# A nanobody on the helical face of a DUF1018 protein

The starting design is a nanobody that lays its three binding loops, CDR1, CDR2 and CDR3, and part of its framework against a largely helical surface. Its target is a DUF1018 domain-containing protein from Bacteroidales. Every structure and effect described here is computed, and none is measured.

Target: MATVTAQQQKWLLKKFHTLCARLNMDADMKLALISGYGVESSKDLTNAELLELCDHLNEILNPEDAKTDKMRKRVIAAIGGWLRMIGKGDEGINYIKGVACQAAKTDNFNKISLERLTTIYNMFLRKQKDAKSVNEVVGKIAYTARFGADNNLLN

Starting design: EVQLVESGGRLVRTGGSLRLSCAASGSISSLFLMGWFRQAPGKEREVVALILPGSGSAWHADFVKGRFTISRDNAKNTVYLQMNSLKPEDTAVYYCAATTRGDTLSYWGQGTQVTVSS

Computed backbone of the complex, before any changes:
Amino acid sequence: MATVTAQQQKWLLKKFHTLCARLNMDADMKLALISGYGVESSKDLTNAELLELCDHLNEILNPEDAKTDKMRKRVIAAIGGWLRMIGKGDEGINYIKGVACQAAKTDNFNKISLERLTTIYNMFLRKQKDAKSVNEVVGKIAYTARFGADNNLLN
Amino acid sequence: EVQLVESGGRLVRTGGSLRLSCAASGSISSLFLMGWFRQAPGKEREVVALILPGSGSAWHADFVKGRFTISRDNAKNTVYLQMNSLKPEDTAVYYCAATTRGDTLSYWGQGTQVTVSS
Repeated sequence: MATVTAQQQKWLLKKFHTLCARLNMDADMKLALISGYGVESSKDLTNAELLELCDHLNEILNPEDAKTDKMRKRVIAAIGGWLRMIGKGDEGINYIKGVACQAAKTDNFNKISLERLTTIYNMFLRKQKDAKSVNEVVGKIAYTARFGADNNLLN
Repeated sequence: EVQLVESGGRLVRTGGSLRLSCAASGSISSLFLMGWFRQAPGKEREVVALILPGSGSAWHADFVKGRFTISRDNAKNTVYLQMNSLKPEDTAVYYCAATTRGDTLSYWGQGTQVTVSS
């Protein structure tokens, strides 16, 4: 049975060669991309290097879609981070997308425009900052109560 | 951060020639891939040509092969697009883009307008 790292490598190699084929790249350009990482074969690229290269080639093929996809990832991370701060960190990706859809007043996350995604991203960064401030205050109250009570007991 | 500044876009007649320039500045030691993209009104942005500044290896989209040539001047950290035999369908805003090693984000210029009249 292949390891998770080896399984990921096979998938990334397939993705890399598929993307190169969609760009109609010749063998010389593929070798030049690989050689930019100091190796002579795509099999010698690390999974991090393969992922980076695949992300770049995918952006080249679909630059407007790629920009929106990057913002979708940022929105998901911002909402997920906020949910973790408010004690709802176990919610899945569909719940996170639902939160974004509610903020955008739509039922389709994949149709939210780049402009609206950017607004939602900034809104949830602000919510994270607000939640962080509350958690700091709660932490101070809990510390004072714990160490104050401990001091009383030791008296 | 990398800054990219395109120049050279203007109005030219069908069959004419034009050279675009893209100057890179900032944190340029990690530049890996550079290229030209274009976006016509009402259309998606599409790749035109790519170059690896380190090796000079270049790639051109099929719709511009034989007419456009990407090249570089590493001393000036500048990439060029020589555009020959221009057609009205080449009318677009042309964007320079670059990537760096270890960074998944692409850097984009503001664009330069190329207009090809009949």

Residues are numbered sequentially along each chain, not by an antibody convention. Binder Phe32, Leu52 and Trp59 cover a mostly hydrophobic stretch that includes target Leu23, Met29, Leu33 and Tyr37. Binder Leu33, Phe37, Val47 and Leu50 gather around target Ile60, while CDR3 meets the more polar Glu52, His56 and Glu59 of the target.

Each variant is made from, and compared with, the best design so far, called the parent.

## Around the three loops

Q: Binder Leu105, in CDR3, rests against target Lys70. Can you help me understand how L105R affects recognition of the target?

A: Predicted recognition looks essentially the same, so the parent stays. Arg105 puts a positive charge near that lysine, and binder Phe37 leaves target Pro63. Binder Arg45 also parts from the like-charged target Lys67, which may offset those costs.

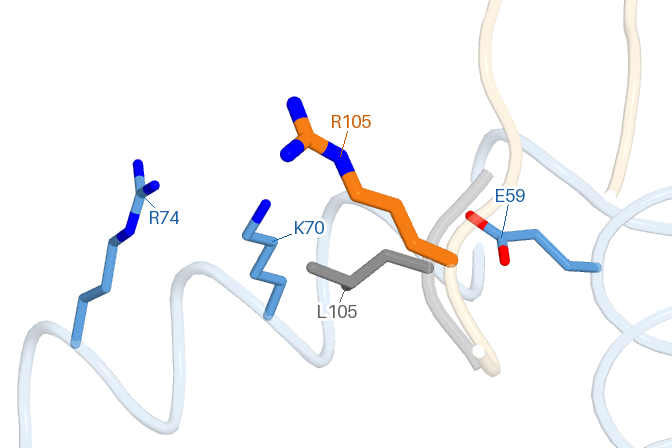
L105R beside target Glu59, Lys70 and Arg74, with the old side chain gray, the new one orange and target residues blue. The close-ups each come from a single predicted structure, whose polar contacts are dashed; the text goes by what most predictions agree on, which may be fewer bonds.

Q: Binder Arg101, also in CDR3, hydrogen-bonds to the backbone of target Gly36 and lies against target Tyr37. Does R101Y help or hurt?

A: It hurts predicted binding. The variant cannot be placed reliably, so its contacts are unknown. A rigid, neutral ring may be unable to reproduce arginine's reach to the backbone.

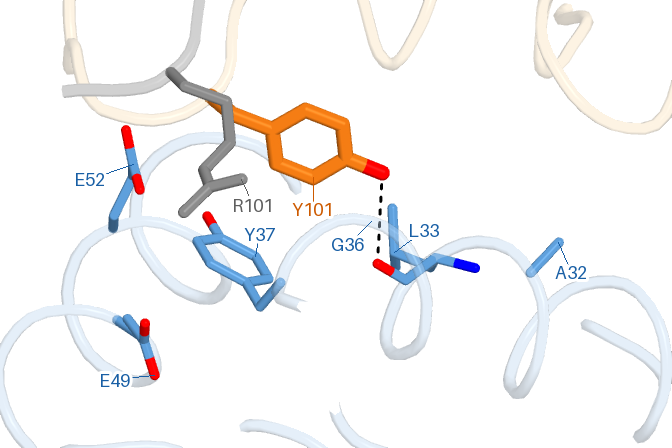
R101Y with nearby target residues, including Gly36, Tyr37 and Glu52.

Q: Binder Ser55, in CDR2, only grazes target Ala32. Is binding diminished in the S55G variant?

A: Yes, it is predicted to be diminished, and the binding arrangement becomes uncertain. So faint a contact does not explain the loss, though glycine might make an already glycine-rich loop too flexible.

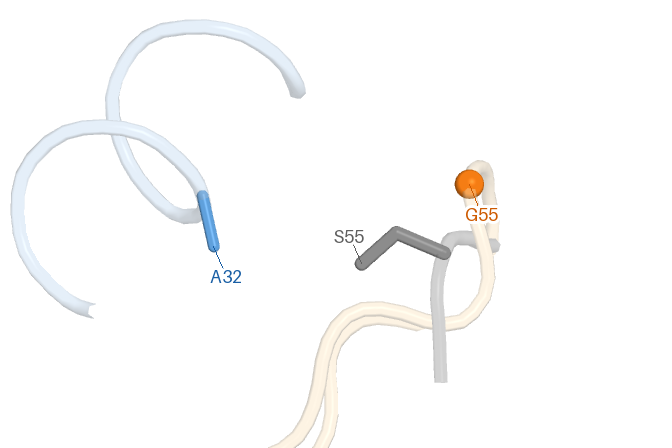
S55G next to target Ala32.

Q: Binder Phe32, in CDR1, sits against target Leu33, Gly36, Tyr37 and Leu53. Would you label F32M a gain, a loss or neutral for binding?

A: A predicted loss, with no dependable structure to inspect. Methionine is still hydrophobic, but its thin, flexible chain probably covers this patch less well than a flat ring.

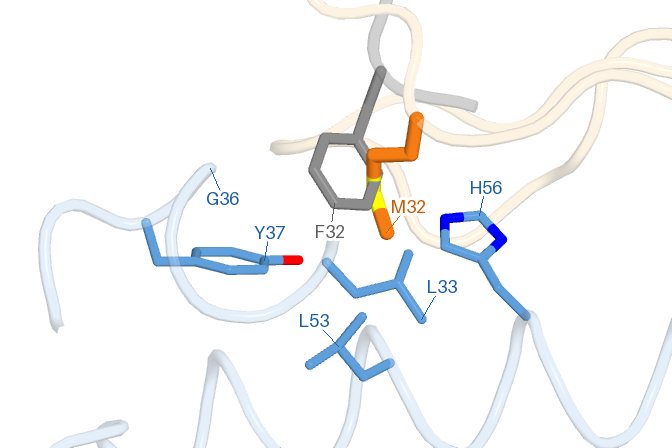
F32M among target Leu33, Gly36, Tyr37, Leu53 and His56.

Q: Binder Trp59, in CDR2, touches target Leu23, Met25 and Met29 and hydrogen-bonds to the backbone of that leucine. What does W59I do to recognition?

A: Predicted recognition suffers greatly, and no clear placement emerges. Isoleucine has neither tryptophan's broad face nor its ring NH, so packing and a hydrogen bond are probably lost together.

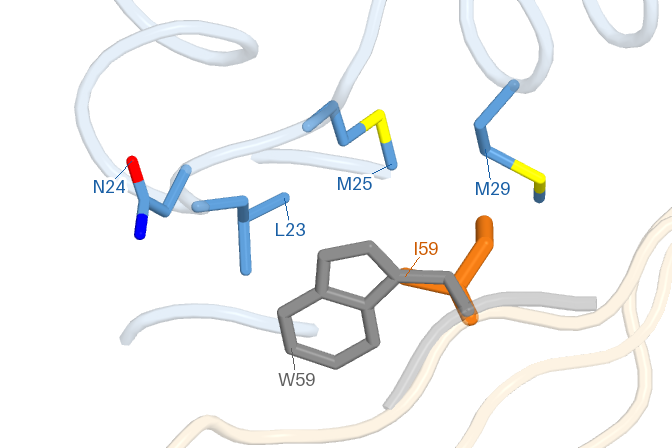
W59I, laid onto the parent's pose, near target Leu23, Asn24, Met25 and Met29.

Q: Binder Leu33, in CDR1, leans on target Ile60. Does L33I help or hurt?

A: It helps predicted binding, and this variant becomes the parent. Ile33 keeps target Ile60 and also reaches the target's own Leu33, which binder Phe32 gives up. Binder Arg45 is no longer close to target Lys67. Branching nearer the backbone may let one side chain bridge two hydrophobic neighbours.

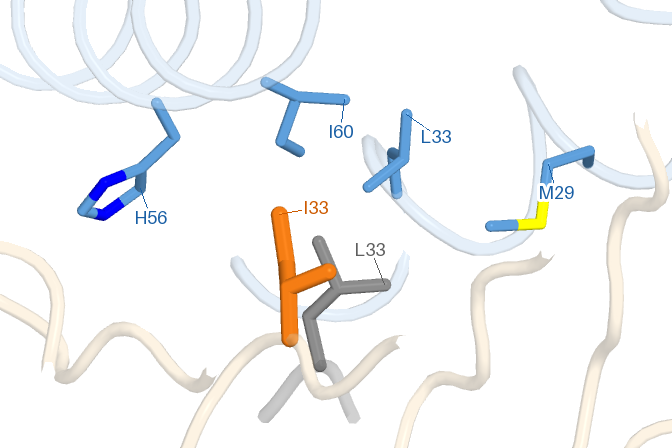
Binder mutation L33I among target Met29, Leu33, His56 and Ile60.

## Along CDR3

Q: Return to binder Arg101 and its contacts with the target's Gly36 backbone and Tyr37. Is binding diminished in the R101E variant?

A: Yes, sharply so in the prediction, and the new contacts cannot be assigned. Glutamate cannot donate a hydrogen bond to a backbone carbonyl, and nearby target Glu52 may repel it.

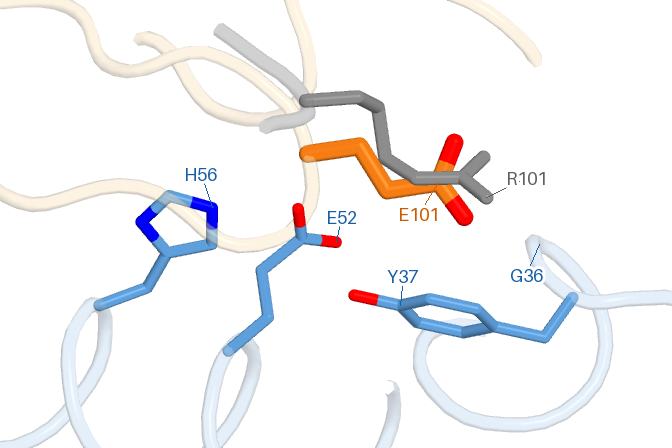
R101E, laid onto the parent's pose, near target Gly36, Tyr37, Glu52 and His56.

Q: Binder Thr99 rests on target His56. Is T99H a gain, a loss or neutral?

A: A predicted gain, and it is carried forward. His99 hydrogen-bonds to target His56 while touching it and target Glu59 and Ile60. The larger, polar ring seems well suited to this border between polar and hydrophobic surface.

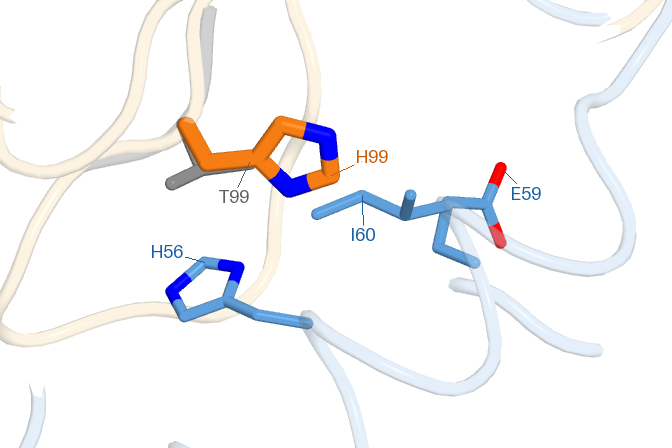
T99H, with the old binder laid onto the new pose, beside target His56, Glu59 and Ile60.

Q: Binder Ala58, in CDR2, just brushes target Met29, while binder Arg101 holds target Gly36 and Tyr37. How does A58T+R101K affect recognition?

A: Predicted recognition improves, and both mutations enter the parent. Thr58 still only brushes the methionine, Lys101 repeats arginine's contacts, and binder Asp62 loses its hydrogen bond to target Asn24. These contacts do not explain the improvement, and neither mutation can be credited alone.

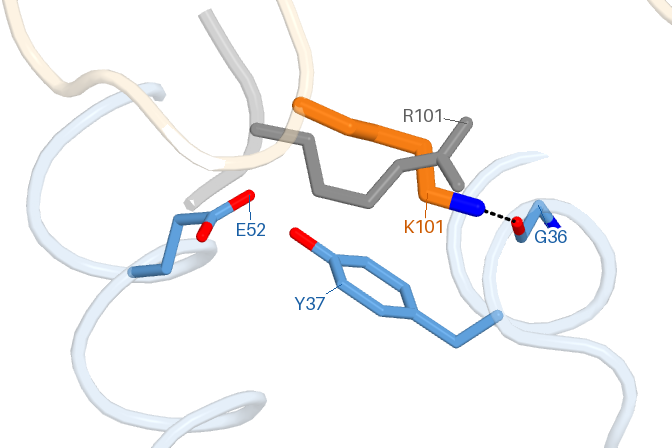
R101K beside target Gly36, Tyr37 and Glu52.

Q: In this parent, binder Thr104 lies against target Glu52 and Asp55. Does T104H help or hurt?

A: Neither, by prediction, so threonine stays. His104 touches target Leu51 and Glu52 and hydrogen-bonds to target Asp55, but the backbone of binder Asp103 loses its bond to target His56. One bond may simply be traded for another.

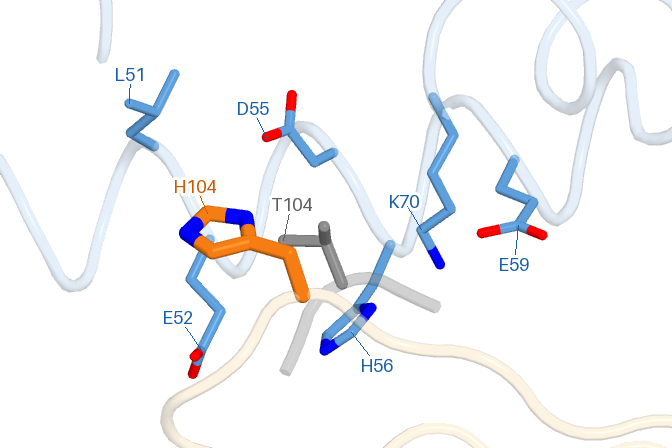
T104H with surrounding target residues, including Leu51, Glu52, Asp55 and His56.

Q: Binder Lys101 now bonds to the backbone of target Gly36 and rests on target Tyr37. Is binding diminished by K101P?

A: Yes, predicted binding is greatly diminished, with no trustworthy picture of the complex. Proline has no hydrogen-bond donor to offer, and its ring may also distort the loop.

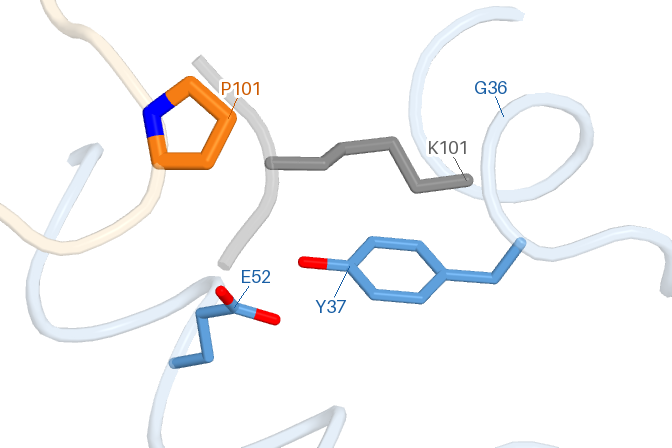
K101P near target Gly36, Tyr37 and Glu52.

## The CDR2 and CDR3 sides of the site

Q: Binder Leu52, in CDR2, nestles against target Met29, Ala32 and Leu33. Would you call L52I a gain, a loss or neutral?

A: Neutral in the prediction, and leucine is kept. Ile52 meets the same residues, while binder Arg45 comes near the like-charged target Lys67 again. This patch appears to accept either branching pattern at the same size.

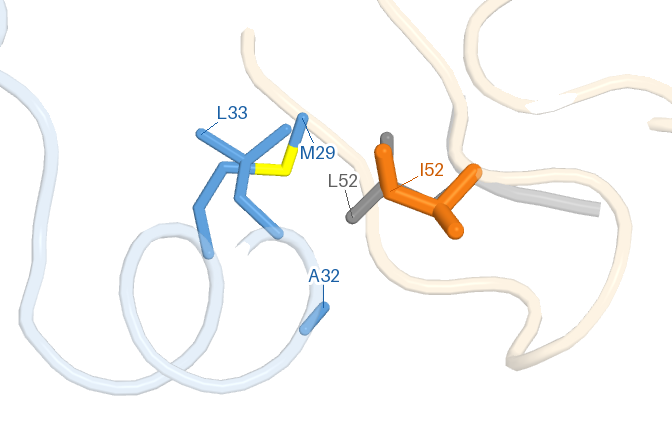
L52I against target Met29, Ala32 and Leu33.

Q: Consider binder Thr104 again, against target Glu52 and Asp55. What is the effect of T104S on recognition?

A: Modelled recognition looks essentially the same, and the parent stands. Ser104 only skims target Glu52, Asp55 and His56, which suggests that packing at this position contributes little.

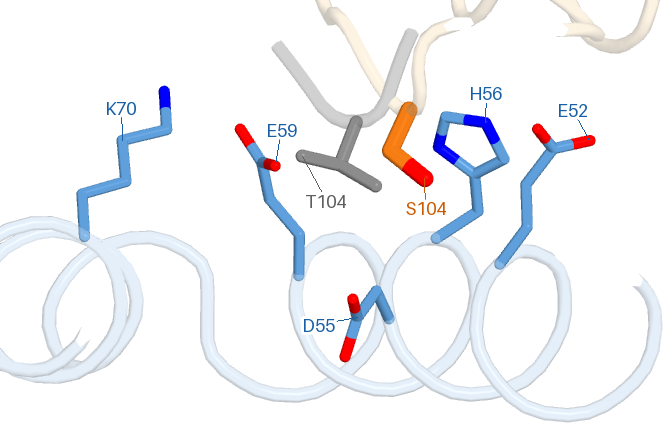
T104S near target Glu52, Asp55, His56, Glu59 and Lys70.

Q: Binder Leu50, in CDR2, presses on target Ile60, and binder Lys101 engages target Gly36 and Tyr37. Does L50N+K101H help or hurt?

A: It hurts predicted binding badly and leaves the binder's position unresolved. Asparagine may be too polar for the hydrophobic cluster, and histidine too short to reach the target backbone. Either or both could be responsible.

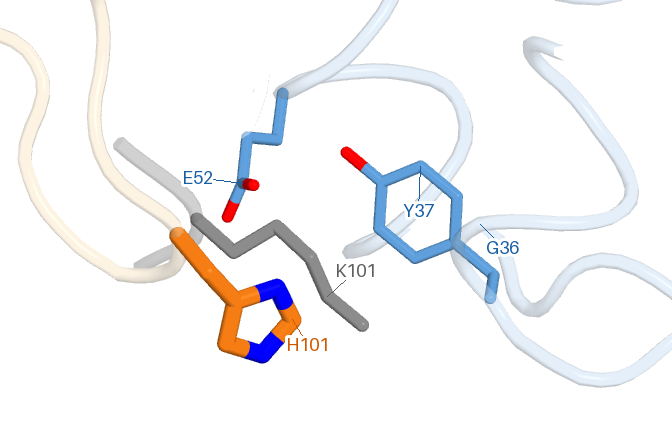
K101H, with the variant laid onto the parent's pose, near target Gly36, Tyr37 and Glu52.

Q: Binder Leu52 still contacts target Met29, Ala32 and Leu33. Is binding diminished in the L52F variant?

A: Yes, the computed loss is large. Phe52 touches the same residues, but binder Trp59 loses contact with target Met25. The bulkier ring may crowd the patch and disturb the tryptophan, although the contacts alone hardly explain so large an effect.

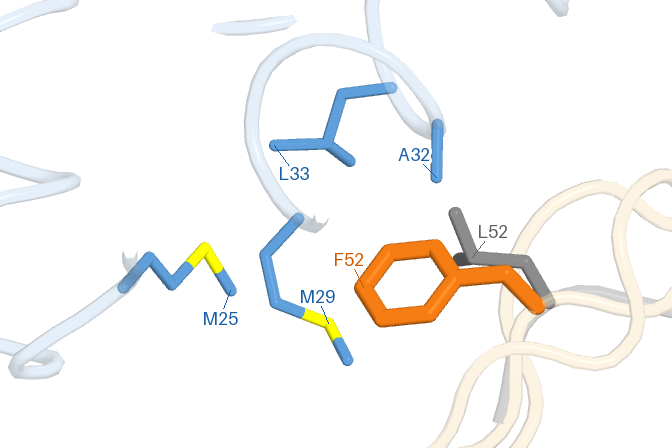
L52F among target Met25, Met29, Ala32 and Leu33.

Q: Binder Asp103, in CDR3, hydrogen-bonds through its backbone to target His56. How would you label D103R: gain, loss or neutral?

A: Neutral for predicted binding, so aspartate remains. Arg103 keeps the bond, binder Asp62 regains its bond to target Asn24, and binder Phe32 loses the contact it has in this parent with target Leu33. Reversing the charge is probably tolerated because the backbone makes the contact here.

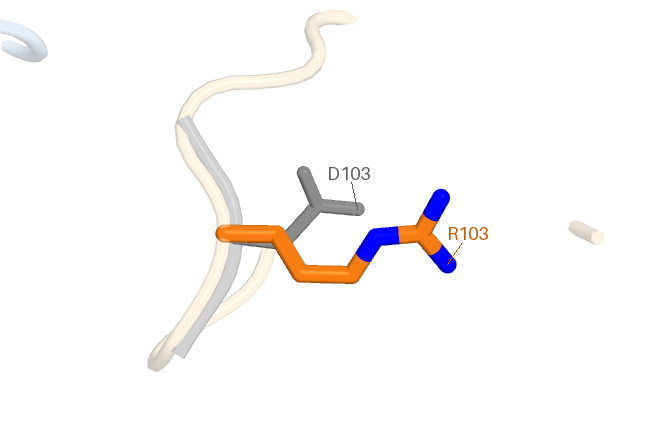
D103R, with no target residue close enough to be drawn.

Q: Binder Thr58 lightly touches target Met29, while binder His99 bonds to target His56 and rests against it and target Ile60. How does T58A+H99T, restoring both starting residues, affect recognition?

A: Predicted recognition suffers, and the parent is kept. Ala58 remains a marginal contact and Thr99 merely touches target His56, although binder Asp62 recovers its bond to target Asn24. Losing histidine is the likelier cause, since T99H alone is a predicted gain, but position 58 is never changed by itself.

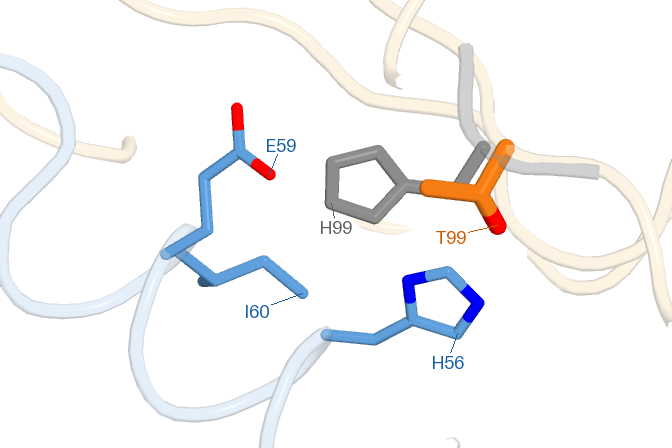
H99T beside target His56, Glu59 and Ile60.

## The whole interface

The best design overall carries L33I+A58T+T99H+R101K. It is predicted to bind far better than the starting design, and its interface is modelled with confidence.

Final design: EVQLVESGGRLVRTGGSLRLSCAASGSISSLFIMGWFRQAPGKEREVVALILPGSGSTWHADFVKGRFTISRDNAKNTVYLQMNSLKPEDTAVYYCAAHTKGDTLSYWGQGTQVTVSS

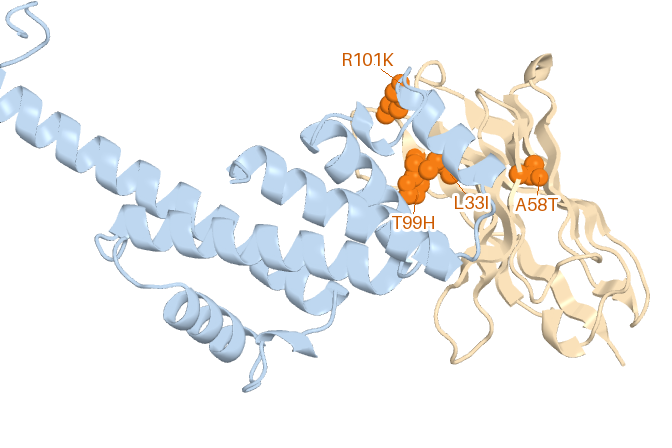
The final complex, with the target pale blue, the binder pale orange and side chains that differ from the start as orange spheres.

On the hydrophobic part of this target, the predictions favor closely fitted shapes: phenylalanine at binder position 32, isoleucine at 33, leucine or isoleucine at 52, and tryptophan at 59, where it also bonds to the target backbone. Binder Phe37, Val47 and Leu50 complete the cluster around target Ile60, though none is tested alone.

In CDR3, they favor histidine at 99 to pair with target His56, and a long, positively charged hydrogen-bond donor, lysine or arginine, at 101 to reach target Gly36 and Tyr37. Binder positions 103 to 105 tolerate the mutations tried, and the separate value of Thr58 is unknown.

The predictions argue against giving up the aromatic rings at binder positions 32 and 59, enlarging 52 to phenylalanine, or putting glycine at 55. At 101 they disfavor tyrosine and, more strongly, glutamate or proline.